# Mutating a nanobody against a polyketide cyclase

The target is a polyketide cyclase from Micromonosporaceae.

Target sequence: MTTAFIPAFTTSAIVERPAPEVWARLTDWPAAPAWMPGVDSVRVEGERLTFRARGRERTGRVEVVEPGRTVVLHSAQGGVSAAYTYTCEPDGDRTRVALTADCRAGGVWRPFGGLLRAAIRRADGGQLAAFKQVVEAG

Starting nanobody, numbered sequentially along the chain: QVQLVETGGGLVQPGGSLRLSCTASGFTMSGYLGTWYRQAPGKQRELVAVISHDGGLTNYTDSVRGRFTISRDNTKNMVYLQMNSLKPEDTAVYYCNVFDGDSWGQGTQVTVSS

The predicted pose of the binder on its target:
């Protein structure tokens, strides 16, 4: 039986800055707490990111699929994996940024995939709007 | 130190009710999914109920759906499990946690027996 991977959410925003600038700001992970709600700090060690949030640390892995265009932030914990795929598309002097957030639930979490996706959407569905505001303010 | 303390367990007759409480210290639960697990002797630990960080979404395994209700009070850093219509099959040590939490409390024993 093949189960389709259903995204938690997909959003996009037009950022009123050129694509190289937007990409530089997007991939400046230590600055990400300004637009990632609830994240206090991010440390970068190669492709590994360590997020500190609400008194706890979690790790993620950055995969640059196409420099200047596509990057994926991966995480895996407790039988659940998640991937946040960001794309940057030039649009004249502006940039169309898209975010697709997905997860896969395994182990004891397998029956709870729908709840996990809804929770991701509630927590992070506004992330690109925050990113747009931060980038355009400075 | 991260700590989770479960309370409210006990011995009840079939058909009875119990309310479990989970208190967390050393971190704020409100950013995470809240969870209840149970483990009967000789069995694997089973995730039975989940609640979203803001309390607006819940889900349950089929064996407890309609009988158990998970809830949370983020102002008190607490998660609860109301257990109604208890059956002998619900006998287990119950543990709370959060999504991707790797610290466990001692749990609270629930025993359903005549």
């Amino acid at each position: 039986m093949t189960t389709a991977f259903i995204p938690a959410f997909t959003t996009s925003a037009i950022v009123e800055r050129p694509a190289p600038e937007v990409w530089a700001r997007l991939t400046d992970w230590p600055a990400a707490p300004a637009w990632m709600p609830g994240v206090d700090s991010v440390r970068v060690e190669g492709e590994r990111l360590t997020f500190r949030a609400r008194g706890r640390e979690r790790t993620g892995r950055v995969e640059v699929v196409e420099p200047g265009r596509t990057v994926v932030l991966h995480s895996a914990q407790g039988g659940v994996s998640a991937a946040y795929t960001y794309t940057c598309e030039p649009d004249g002097d502006r940039t169309r940024v898209a975010l697709t957030a997905d997860c896969r639930a395994g182990g004891v979490w397998r029956p709870f995939g729908g709840l996990l996706r809804a929770a991701i959407r509630r927590a992070d569905g506004g992330q690109l709007a925050a990113f747009k505001q931060v980038v355009e303010a400075g | 130190q991260v700590q989770l303390v479960e309370t409210g367990g006990g011995l009840v007759q079939p058909g009875g009710s119990l309310r479990l409480s989970c208190t967390a210290s050393g971190f704020t639960m409100s950013g995470y999914l809240g969870t209840w697990y149970r483990q009967a002797p000789g069995k694997q630990r089973e995730l039975v109920a989940v609640i979203s960080h803001d309390g607006g979404l819940t889900n349950y395994t089929d064996s407890v759906r309609g009988r158990f209700t998970i809830s949370r009070d983020n102002t008190k850093n607490m998660v609860y499990l109301q257990m109604n219509s208890l059956k002998p099959e619900d006998t287990a040590v119950y543990y709370c946690n959060v999504f991707d939490g790797d610290s466990w409390g001692q749990g609270t024993q629930v025993t359903v027996s005549s």

Structures and outcomes alike are computed predictions, with no experiment to confirm them.

## 1. V50I/L57E

The predicted effect of V50I/L57E is that binding gets far weaker than in the starting design, which remains the baseline. Both mutations fall in the binder's CDR2. V50 normally rests against target W109, F112 and L115, while binder L57 lies along a target helix at L115, A118 and R122.

The variant cannot be placed reliably, so there are no new contacts to read. Isoleucine may crowd the hydrophobic patch, and glutamate puts a charge beside nonpolar side chains, but this step cannot separate the two effects.

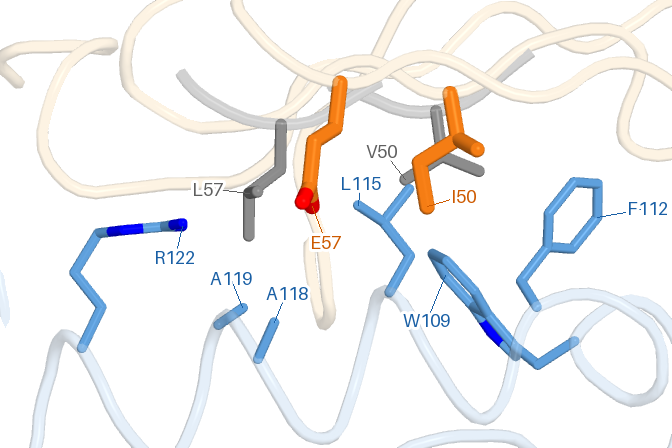
V50I/L57E, with old side chains in gray, new ones in orange, and target W109, F112, L115, A118, A119 and R122 in blue. Only one of the repeated predictions is pictured each time, with dashes for its possible hydrogen bonds; the text counts only contacts that most of the models share.

## 2. F27L/L33F

The modeled complex suggests that F27L/L33F leaves binding about where it was, and the baseline stays. In CDR1, F27 leans on target R56, whereas the leucine finds no lasting partner. Binder D100 also loses its backbone hydrogen bond to that arginine.

At binder position 33, phenylalanine keeps target L115 and trades W109 for A119, which binder L57 now reaches too. The added packing on the helix may offset the losses.

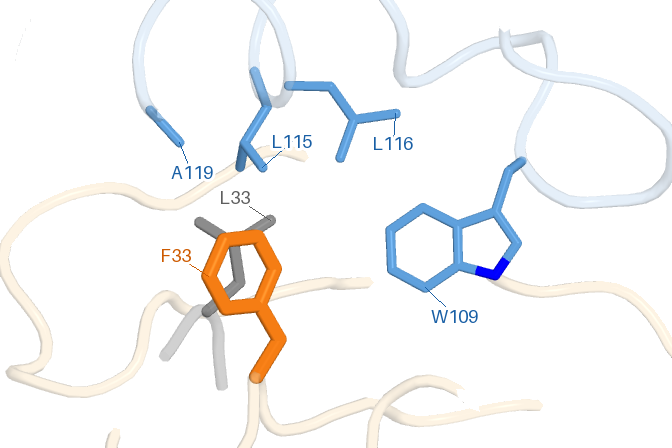
L33F beside target W109, L115, L116 and A119.

## 3. N59Y/D100T

With N59Y/D100T, predicted binding goes down sharply, and the pair is dropped. In the baseline, N59 of CDR2 sits against target F112 and L115. D100 of CDR3 touches target Q77 and holds R56 through a salt bridge and a backbone hydrogen bond.

Threonine cannot make that salt bridge, and tyrosine needs much more room than asparagine. Either could matter, but no trustworthy arrangement of the complex emerges to show which.

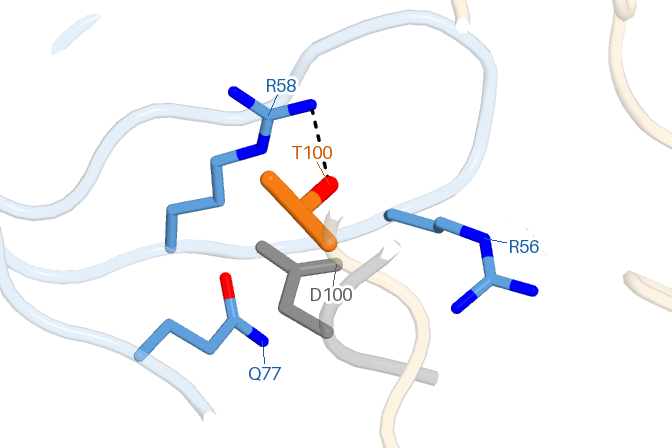
D100T with target R56, R58 and Q77.

## 4. F27D/D100H

Once F27D/D100H is made, the binder is expected to grip the target more loosely than the baseline does, so neither mutation is kept. Both replace side chains that engage target R56. The new aspartate only grazes target R54, and the histidine just brushes R58, Q77 and I120.

The binder also shifts. Its L33 picks up target F112 and L116, but its L47 leaves F112 and its D54 loses a salt bridge to target R122. Releasing R56 may therefore unsettle other parts of the interface.

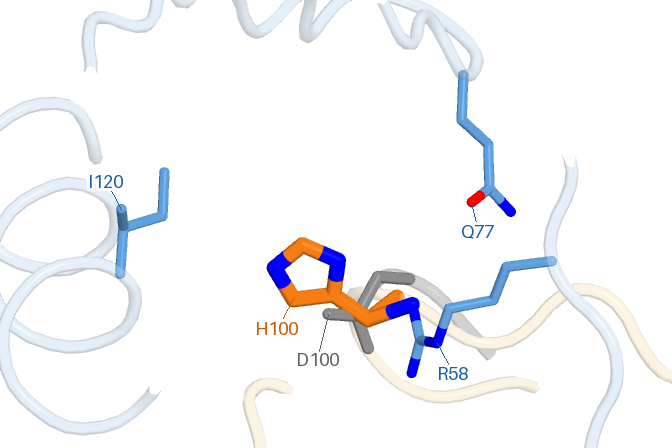
D100H near target R58, Q77 and I120, with the old binder superposed on the new pose.

## 5. F27M/L33N

Predicted binding under F27M/L33N is impaired, and the baseline holds. Methionine, like leucine earlier, fails to keep the contact that binder F27 makes with target R56. Asparagine at binder position 33 stays on target W109 but exchanges L115 for F112.

The binder moves again, bringing its S52 and L57 onto target F112 and breaking the bridge from its D54 to target R122. Since losing the F27 contact is tolerated in step 2, I suspect the polar amide on a greasy surface, though nothing isolates it.

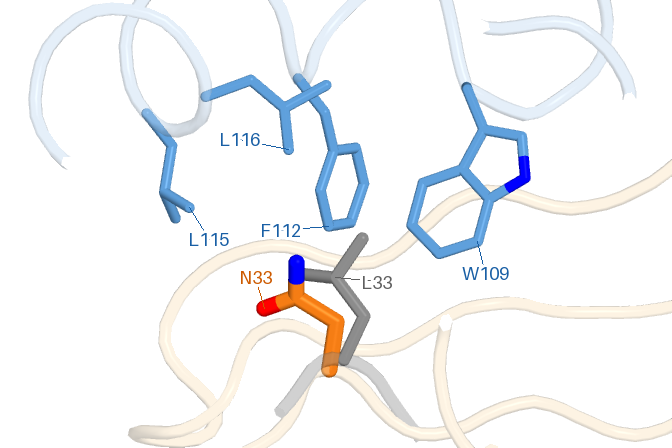
L33N among target W109, F112, L115 and L116, with the old binder laid over the new pose.

## 6. F27A/V50L

Upon F27A/V50L, the complex is predicted to form far less readily, and the mutations are discarded. Alanine removes the ring that meets target R56, while leucine lengthens the side chain facing target W109, F112 and L115.

The binder's placement is too uncertain to interpret. Still, step 1 also enlarges binder V50 and ends the same way, which hints that space there is limited.

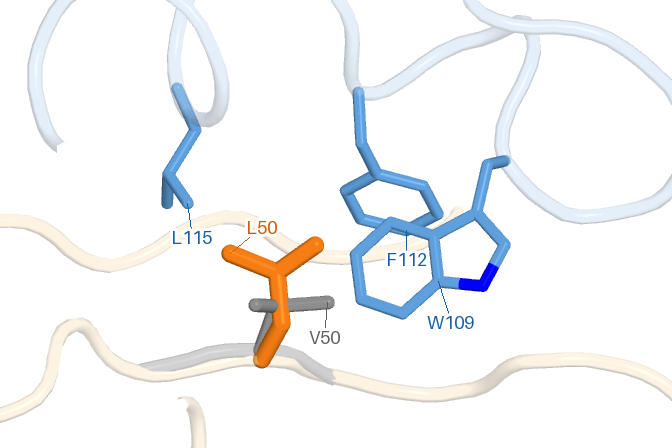
V50L against target W109, F112 and L115, with the variant superposed on the earlier pose.

## 7. V50I/T58I

V50I/T58I is expected to make binding much weaker, so the baseline is unchanged. Binder I50 still meets target W109 and F112 but no longer reaches L115. Further along CDR2, T58 has a glancing contact with target L115, and its replacement has no consistent partner.

These small contact changes do not explain so large a drop. The enlarged position 50 is the common thread with steps 1 and 6, and here its extra carbon brings no new partner.

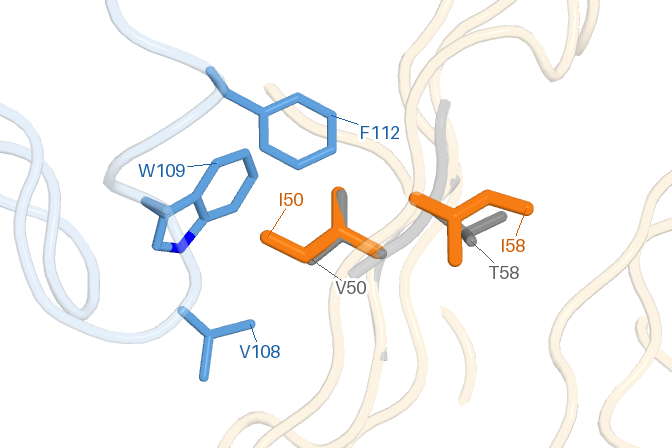
V50I/T58I with target V108, W109 and F112, the old binder overlaid on the new pose.

## 8. V50A/G56A

The modeled complex suggests that V50A/G56A binds about as well as the baseline, and it is not carried forward. Binder A50 retains target W109 and F112 while giving up L115. In CDR2, A56 settles against target R122, which the glycine hardly reaches, and binder F99 gains a backbone hydrogen bond to target R56.

Alanine and isoleucine at position 50 both lose target L115 yet fare very differently. That points to bulk as the trouble in step 7, although the new contacts here could be masking a cost.

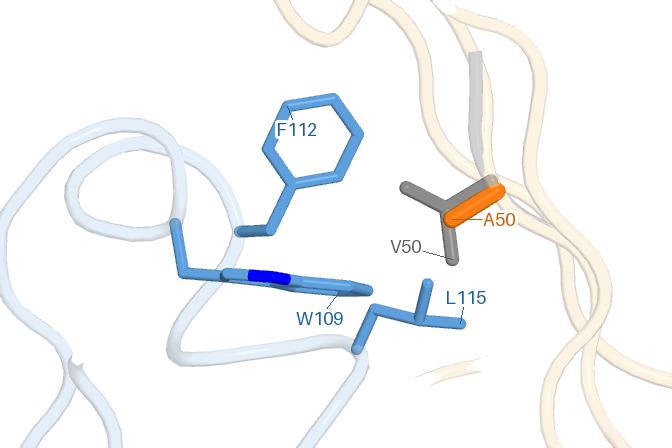
V50A facing target W109, F112 and L115.

## 9. D54T/G56K

With D54T/G56K, computed binding goes down, and the baseline stays. These CDR2 mutations remove the aspartate that pairs with target R122 and put a lysine where glycine skims the same arginine. Neither new side chain holds a contact.

The losses spread along the loop: binder L57 comes off target A118 and R122, and binder N59 comes off target L115. Removing a negative charge and adding a positive one plausibly makes this stretch a poor match for the arginine.

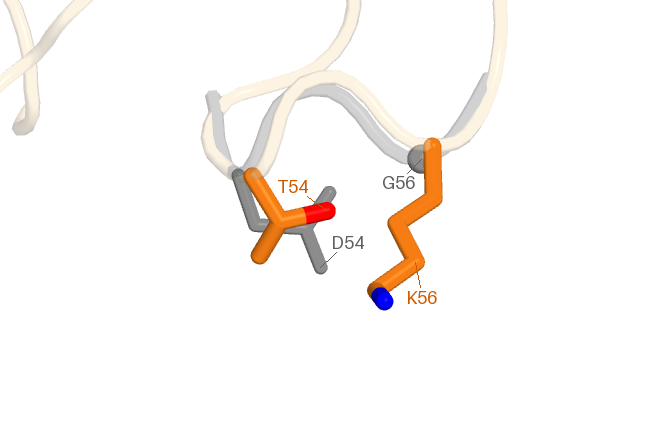
D54T/G56K with the old binder superposed on the new pose and no target residue near enough to draw.

## 10. V50L/L57F

Once V50L/L57F is made, the binder is predicted to hold the target far more loosely, and the pair is set aside. Both side chains grow, one facing target W109, F112 and L115, the other facing the helix around A118 and R122.

No dependable pose results. Phenylalanine may be awkward against the helix, but the simpler reading is that position 50 is overfilled, since every variant with leucine or isoleucine there falls steeply whatever accompanies it.

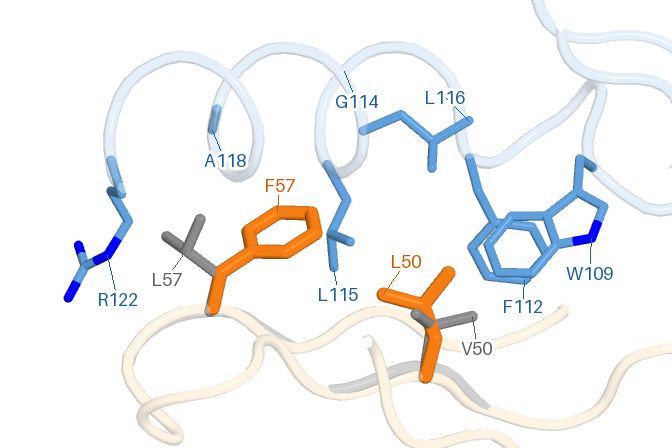
V50L/L57F placed on the earlier pose, with target residues including W109, F112, L115, A118 and R122.

## 11. L57K/D100P

Predicted binding under L57K/D100P is improved, and this variant becomes the baseline. The binder adopts a shifted pose. Its residue 57 leaves target L115, A118 and R122 to lie against P111 and F112, with a hydrogen bond to the P111 backbone. Lysine suits such a spot, having a hydrocarbon stem for packing and an amine that can donate to a carbonyl.

Binder P100 keeps the backbone hydrogen bond to target R56 but gives up the salt bridge and the Q77 contact. The aspartate's charge thus appears dispensable, so its loss alone may not explain steps 3 and 4. Elsewhere, binder V2 gains target R54 and R56, and binder L33 gains F112 as binder L47 loses it. Either mutation could be driving the improvement.

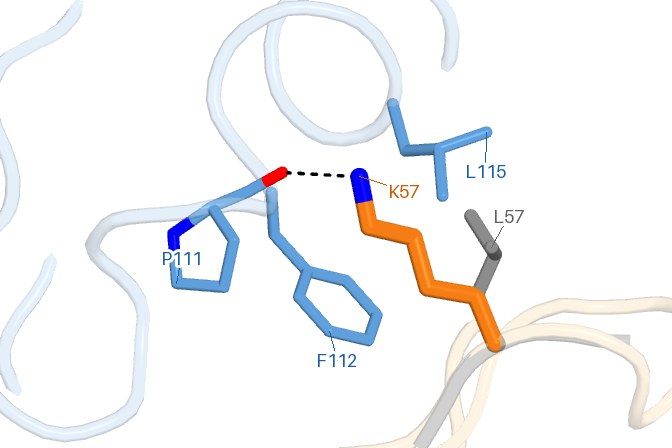
L57K by target P111, F112 and L115, with the old binder laid over the new pose.

## 12. L33Y/K57N

Upon L33Y/K57N, the complex is expected to form much less readily than with the new baseline, which is retained. Binder L33 now nestles among target W109, F112, L115 and L116. Tyrosine loses L115 and brings a hydroxyl into these nonpolar surroundings.

Binder N57 touches target F112 and L115 but lacks the hydrogen bond to P111, perhaps because it is too short. Binder Y37 also loses its hydrogen bond to the backbone of target G78. These losses seem to outweigh new packing, such as binder Y32 on target R56.

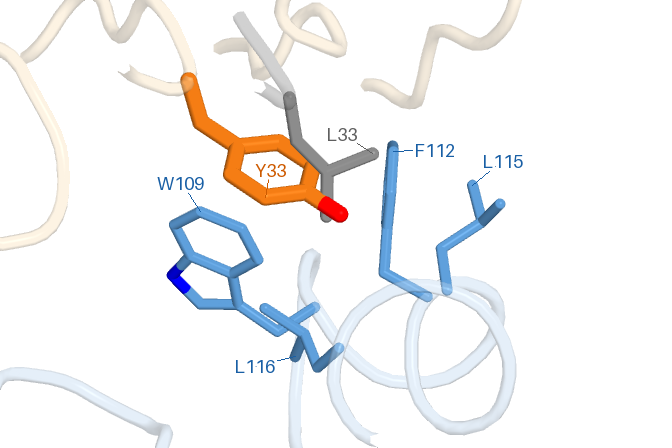
L33Y among target W109, F112, L115 and L116.

## 13. S52T/F99I

The predicted effect of S52T/F99I is that binding gets far weaker, so the baseline stands. S52 in CDR2 only skims target F112 and L115. F99 in CDR3 is much more involved, spanning target Q77, V80, W109, L116, A119 and I120.

The variant has no well-defined position on the target. A short, branched isoleucine probably cannot cover what the flat ring does, although the added methyl at position 52 may contribute.

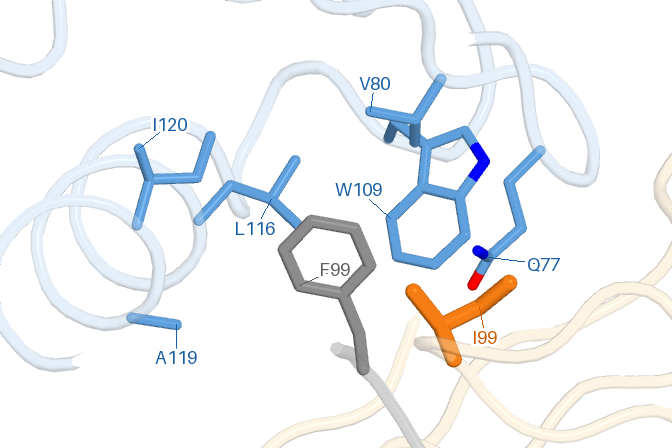
F99I with target Q77, V80, W109, L116, A119 and I120.

## 14. I51D/F99M

The modeled complex suggests that I51D/F99M greatly loosens binding, and it is not kept. Binder M99 preserves contact with target Q77, V80 and W109 but loses L116, A119 and I120. Binder Y37 and D102 also let go of target G78 and Q77, respectively.

In CDR2, residue 51 is at the fringe of target F112 both before and after, though an aspartate there could disturb the nanobody's own core. Taken with step 13, the result suggests that position 99 needs its aromatic ring.

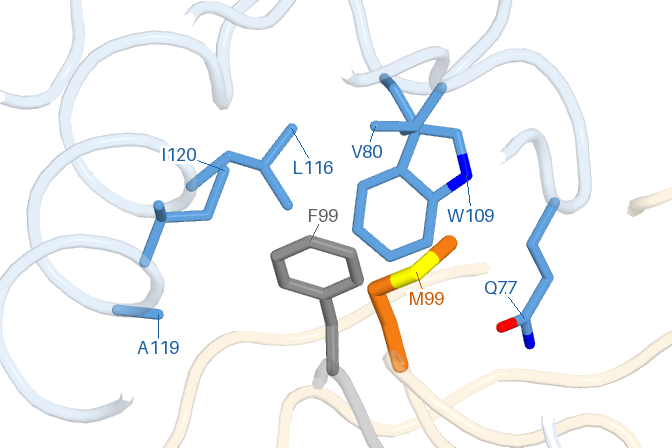
F99M beside target Q77, V80, W109, L116, A119 and I120.

## 15. K57V/T58W

With K57V/T58W, predicted binding goes up, and both mutations join the baseline. The pose shifts, and binder residue 57 leaves target P111 and F112 for A118 and R122, where a compact valine can sit against the helix. Binder W58 only brushes target L115, much as the threonine brushes F112, so its direct contacts explain little.

CDR1 may account for more. Binder F27 rests on target R56 again, and binder T28 packs against target R54 and forms a main-chain hydrogen bond with it. These gains may outweigh binder V2 leaving R54 and binder L33 leaving F112 and L115, but neither mutation can be credited alone.

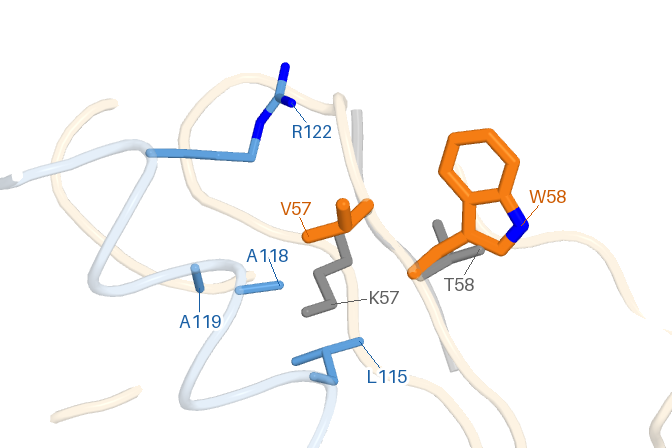
K57V/T58W near target L115, A118, A119 and R122, with the old binder superposed on the new pose.

## The resulting design

The best design comes from step 15. It differs from the start by L57V/T58W/D100P and is predicted to bind far better, with a confidently modeled interface.

Final sequence: QVQLVETGGGLVQPGGSLRLSCTASGFTMSGYLGTWYRQAPGKQRELVAVISHDGGVWNYTDSVRGRFTISRDNTKNMVYLQMNSLKPEDTAVYYCNVFPGDSWGQGTQVTVSS

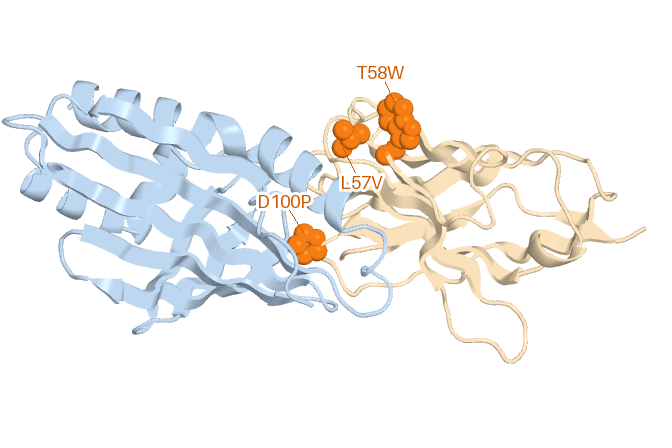
The whole final complex, with the target in pale blue, the binder in pale orange and the L57V/T58W/D100P side chains as orange spheres.

## What this target wants from a binder

The predictions favor a closely fitted, mostly nonpolar surface over target W109, F112 and L115, supplied by binder L33, T35, L47, V50, N59 and T61. Position 50 does best kept small, as valine or alanine, and position 33 as leucine or phenylalanine. Binder F99, which links target W109 to V80 and Q77, is best left as phenylalanine.

Target arginines provide the polar anchors. R122 pairs with binder D54 and is flanked by binder H53 and V57, although lysine at 57 also works in a different pose. Target R54 and R56 are met by binder F27, T28, S30 and Y32 through packing and hydrogen bonds. With proline at binder position 100, D102 supplies the salt bridge to R56.

The predictions argue against leucine or isoleucine at binder position 50, polar groups at 33, aliphatic replacements for F99, and a more positive loop at 54 and 56. Because every step changes two residues, these preferences are inferences, with the size limit at position 50 the best supported.